# Side-chain changes in a nanobody against Clostridium FliT

The target was the flagellar protein FliT from Clostridium.

Target sequence: MNELRESLVKFNKLTLKIINNIKEGNIDSIDSLMDDRQEIINLIESIDYSKEEFIEICTELKIIENNNELEKMIKNKKEELRNEIGELKVTRKANSGYNHRNSNGLIFSKKI

Starting nanobody, numbered sequentially along its chain: EVQLVESGGGLVQAGGSLRLSCVASGITFEFDAAAWYRQPPGNERDWVATIIDTYTFYADSVKGRFTVSRDNAKNTLYLQMNSLEPEDTATYYCWDADNDIWGQGTLVTVSS

All structures and binding changes described here were computational predictions, not experimental observations.

## CDR3 and CDR2 along the target helix

The first variant, D98E, lengthened the nanobody's CDR3 residue Asp98, which formed a salt bridge with the target's Lys13. It ranked far lower than the starting design, the initial baseline. No reliable binding pose emerged. Since glutamate kept the negative charge, the site may have required aspartate's shorter reach.

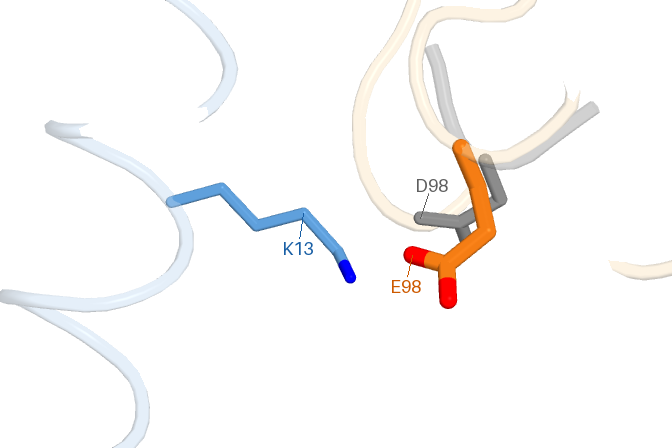
D98E overlaid on the baseline pose near Lys13, with the old side chain gray, the new one orange and target residues blue. Each close-up shows one of several predicted models, with close polar atoms joined by dashes; a bond that most other predictions lack is treated as absent in the text.

T50V changed Thr50 in CDR2, which lay against the target's Val9. This variant scored above the baseline and replaced it. Val50 touched both Val9 and the target's Leu61. Exchanging a hydroxyl for a methyl group probably suited these nonpolar neighbors while preserving the side chain's shape.

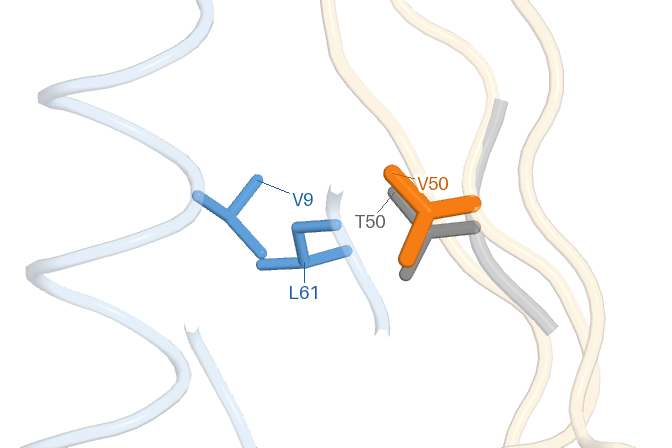
T50V with the target's Val9 and Leu61.

Y55F+D98W removed the hydroxyl from Tyr55, a CDR2 residue resting on the target's Leu16, and replaced Asp98, the partner of the target's Lys13. The pair was predicted to be very harmful. With no dependable pose, the effects of the two changes could not be separated.

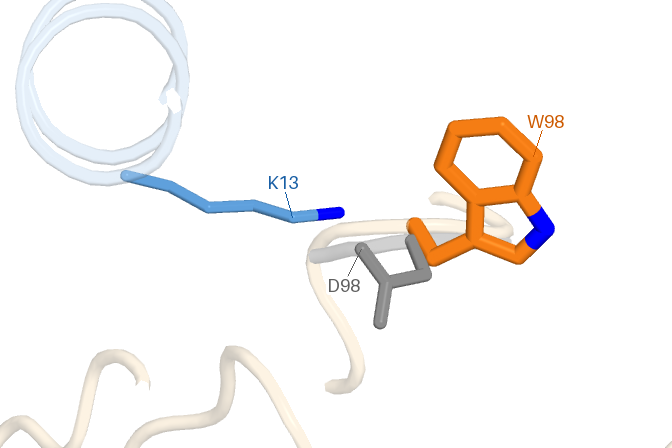
D98W superimposed on the baseline pose beside the target's Lys13.

## CDR1 and the neighboring CDR2 loop

D32Y altered Asp32 in CDR1, which only grazed the target's Lys13. The change was expected to help, and it joined Val50 in the baseline. Tyr32 lay against the target's Lys13 and Lys17, its ring plausibly covering the hydrocarbon portions of these long side chains.

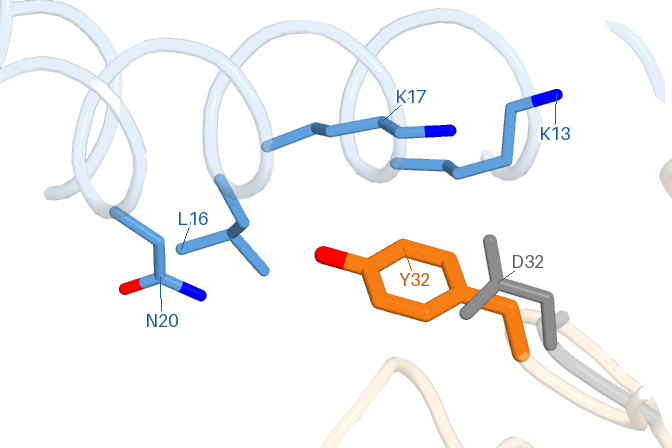
D32Y with the target's Lys13, Leu16, Lys17 and Asn20.

I52S put a small polar residue in place of CDR2's Ile52, which contacted the target's Asn12, Lys13 and Leu16. By the score, it was greatly inferior. The complex could not be modelled with confidence, perhaps because serine left too little nonpolar surface against the helix.

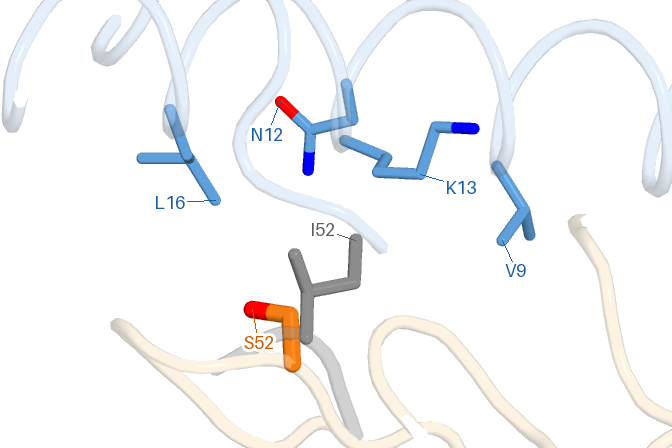
I52S overlaid on the baseline pose among the target's Val9, Asn12, Lys13 and Leu16.

## The CDR3 aspartates and nearby loop positions

D100Y replaced CDR3's Asp100, which formed a salt bridge with the target's Lys10 but also sat near its negatively charged Glu6. The variant scored far below the baseline and had no trustworthy pose. The attraction to Lys10 may have mattered more than any repulsion from Glu6.

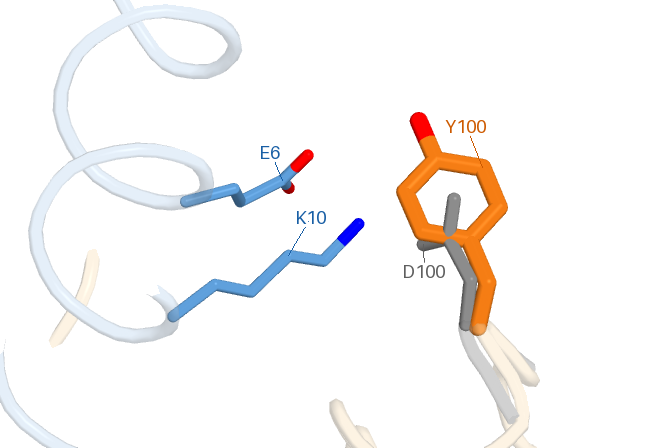
D100Y placed on the baseline pose near the target's Glu6 and Lys10.

A33Y+D100W introduced two aromatic residues. Ala33 in CDR1 had touched the target's Lys13, while Asp100 had paired with its Lys10. Together the changes were expected to hurt severely, and the binding geometry was unresolved. Crowding at position 33, loss of the salt bridge, or both could have been responsible.

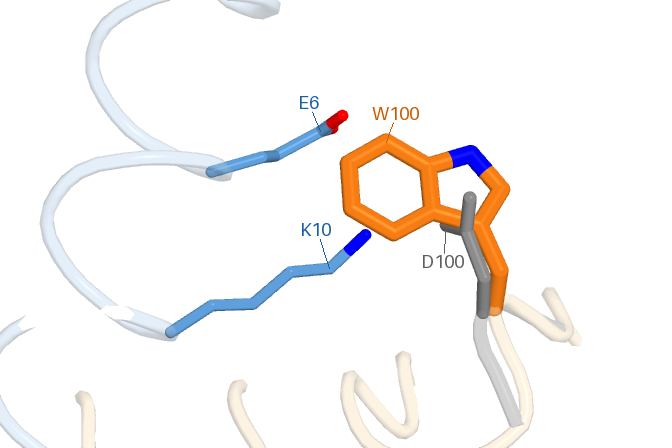
D100W superimposed on the baseline pose with the target's Glu6 and Lys10.

D100T exchanged the aspartate facing the target's Lys10 and Glu6 for a compact, neutral residue. It ranked much lower, without a credible pose. Because threonine and tyrosine differed so much in size, the missing charge was a likelier common cause than bulk.

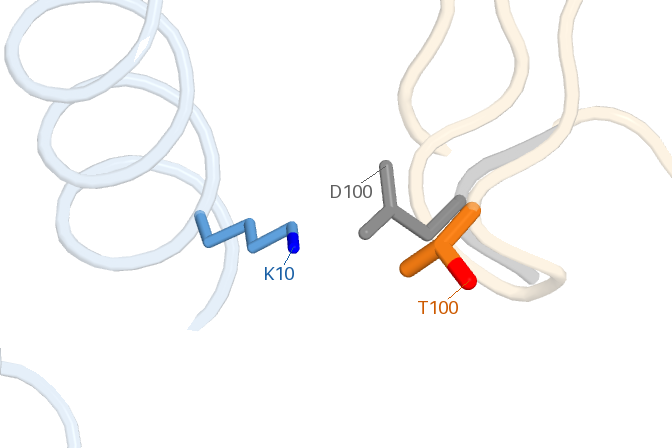
D100T overlaid on the baseline pose beside the target's Lys10.

I52V+D98Y shortened Ile52, which met the target's Asn12, Lys13 and Leu16, and put a ring in place of the aspartate paired with Lys13. This combination scored well below the baseline and gave no reliable complex. Valine was never tested alone, so its own effect remained unknown.

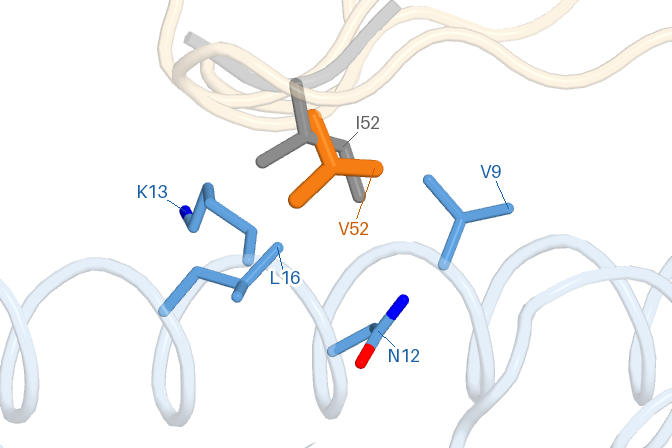
I52V placed on the baseline pose among the target's Val9, Asn12, Lys13 and Leu16.

D98N converted the carboxylate that bridged to the target's Lys13 into an amide. The prediction was that it would do great harm, and the nanobody's placement became uncertain. Asparagine nearly matched aspartate in shape, so this result and D98E together suggested a need for both charge and the proper length.

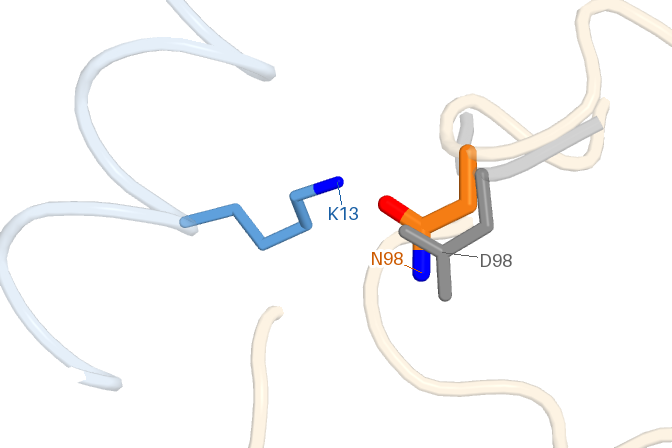
D98N superimposed on the baseline pose near the target's Lys13.

D98G removed the side chain of Asp98, the partner of the target's Lys13, altogether. The variant was far inferior by the score, with no convincing pose. Glycine could not form the salt bridge and may also have loosened CDR3.

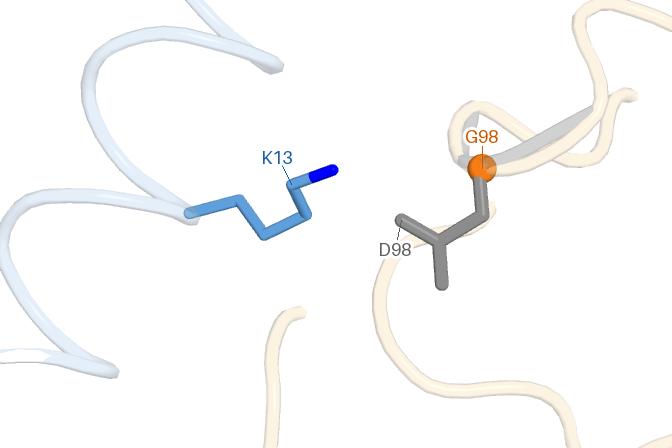
D98G overlaid on the baseline pose with the target's Lys13.

D98W, this time alone, substituted a large indole for the same Lys13-bound aspartate. It ranked far below the baseline and yielded no dependable structure of the complex. Aromatic surface apparently could not replace the ion pair. This change might therefore have accounted for the earlier Y55F+D98W result, leaving the effect of Y55F open.

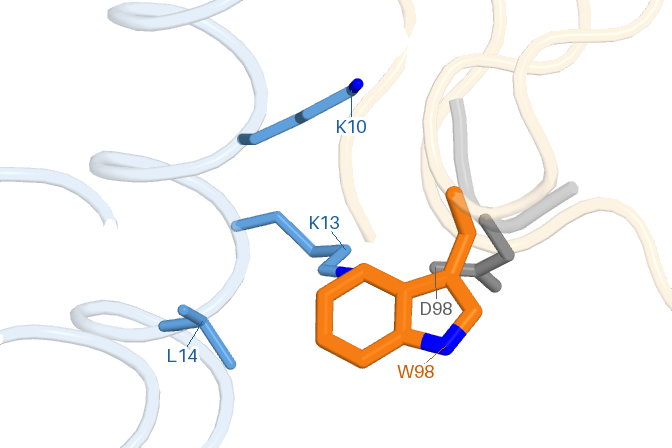
D98W placed on the baseline pose near the target's Lys10, Lys13 and Leu14.

D53P+D98I replaced two nanobody aspartates: Asp53 in CDR2, hydrogen-bonded to the target's Asn20, and Asp98, paired with its Lys13. The pair was expected to hurt greatly, and no pose could be trusted. Given the other results at position 98, this revealed little about proline at 53.

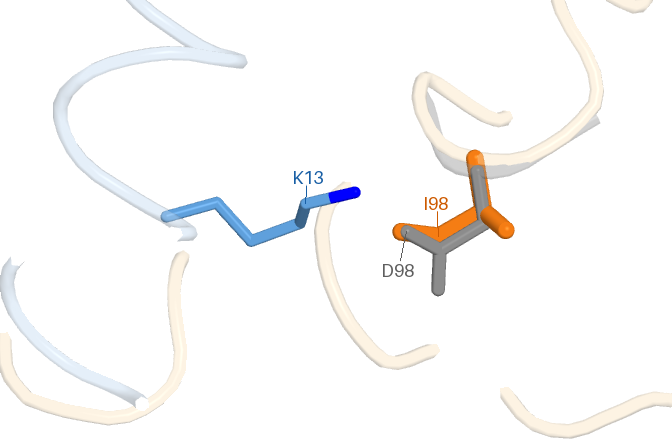
D98I superimposed on the baseline pose beside the target's Lys13.

I52F+D100S enlarged Ile52, which lay on the target's Asn12, Lys13 and Leu16, and neutralized Asp100 opposite its Lys10. The variant scored far lower, with its binding mode undetermined. Phenylalanine may have crowded the helix, although losing the charge at position 100 could have sufficed.

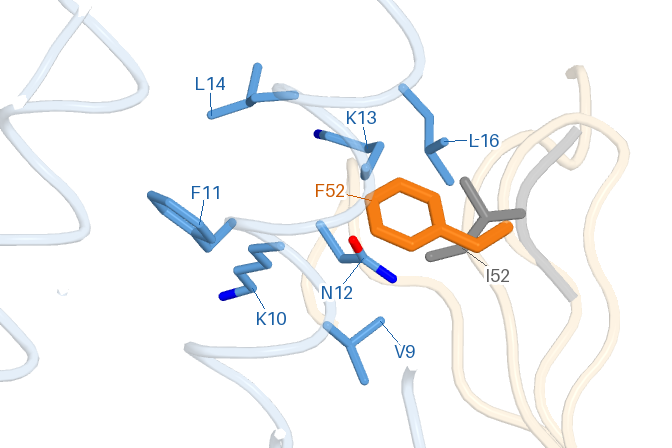
I52F overlaid on the baseline pose with the target's Val9, Lys10, Phe11, Asn12, Lys13, Leu14 and Leu16.

D98Y+D100L exchanged the CDR3 partners of the target's Lys13 and Lys10 for uncharged residues. It was predicted to be strongly harmful and gave no well-defined complex. Neither salt bridge could form, a likely explanation consistent with the single changes at both positions.

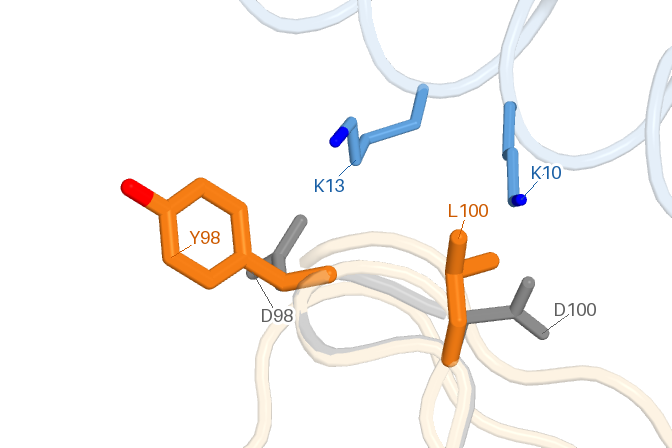
D98Y+D100L placed on the baseline pose near the target's Lys10 and Lys13.

## The CDR1 and CDR2 flanks

Y32E+F57Y changed CDR1's Tyr32, which lay against the target's Lys13 and Lys17, and CDR2's Phe57, which contacted its Leu61 and Lys62. The variant ranked higher and became the baseline. Glu32 formed a salt bridge with Lys17, while Tyr57 kept the phenylalanine's contacts. Elsewhere, the nanobody's framework Tyr37 gained a hydrogen bond to the target's Glu6, and Asp100 was no longer close to that like charge. Glutamate may have reached Lys17 where the original aspartate had not, but neither change could be credited separately.

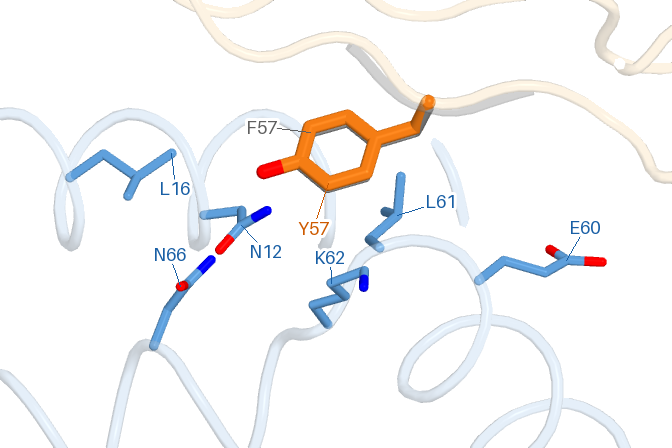
F57Y with the target's Asn12, Leu16, Glu60, Leu61, Lys62 and Asn66.

## The interface as a whole

The best design carried D32E+T50V+F57Y relative to the start and ranked far higher than it, although confidence in its predicted interface was only moderate.

Final sequence: EVQLVESGGGLVQAGGSLRLSCVASGITFEFEAAAWYRQPPGNERDWVAVIIDTYTYYADSVKGRFTVSRDNAKNTLYLQMNSLEPEDTATYYCWDADNDIWGQGTLVTVSS

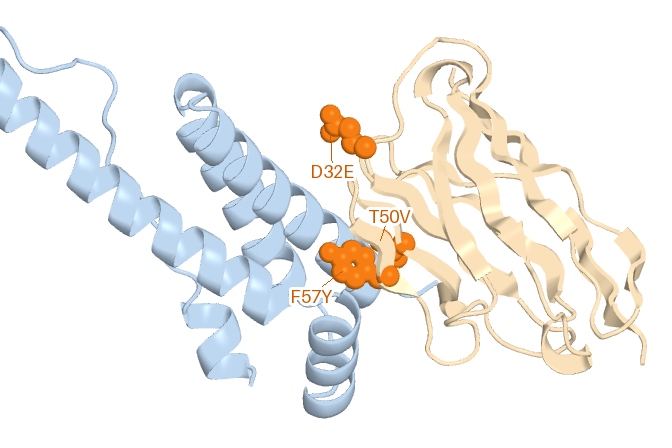
The final complex, with the target pale blue, the nanobody pale orange and side chains differing from the start shown as orange spheres.

The predictions favored acidic partners for the row of lysines on the target helix: the nanobody's Asp100 for Lys10, Asp98 for Lys13 and Glu32 for Lys17. Position 32 also accepted tyrosine. The CDR3 aspartates appeared far less forgiving, since every variant that replaced either one lost its reliable pose.

Beside these charges, the predictions favored nonpolar packing, with the nanobody's Val50 on the target's Val9 and Leu61, and Ile52 on its Val9, Asn12, Lys13 and Leu16. Aromatic residues at binder positions 55 and 57 covered the target's Leu16 and its Leu61 and Lys62, respectively. The nanobody's Ala33, Asp53, Tyr37, Trp47, Trp95 and Trp102 also made contacts, but none was varied alone.

The changes to avoid, according to the predictions, were removing either CDR3 charge, lengthening Asp98 even with its charge intact, and placing a small polar residue such as serine at position 52.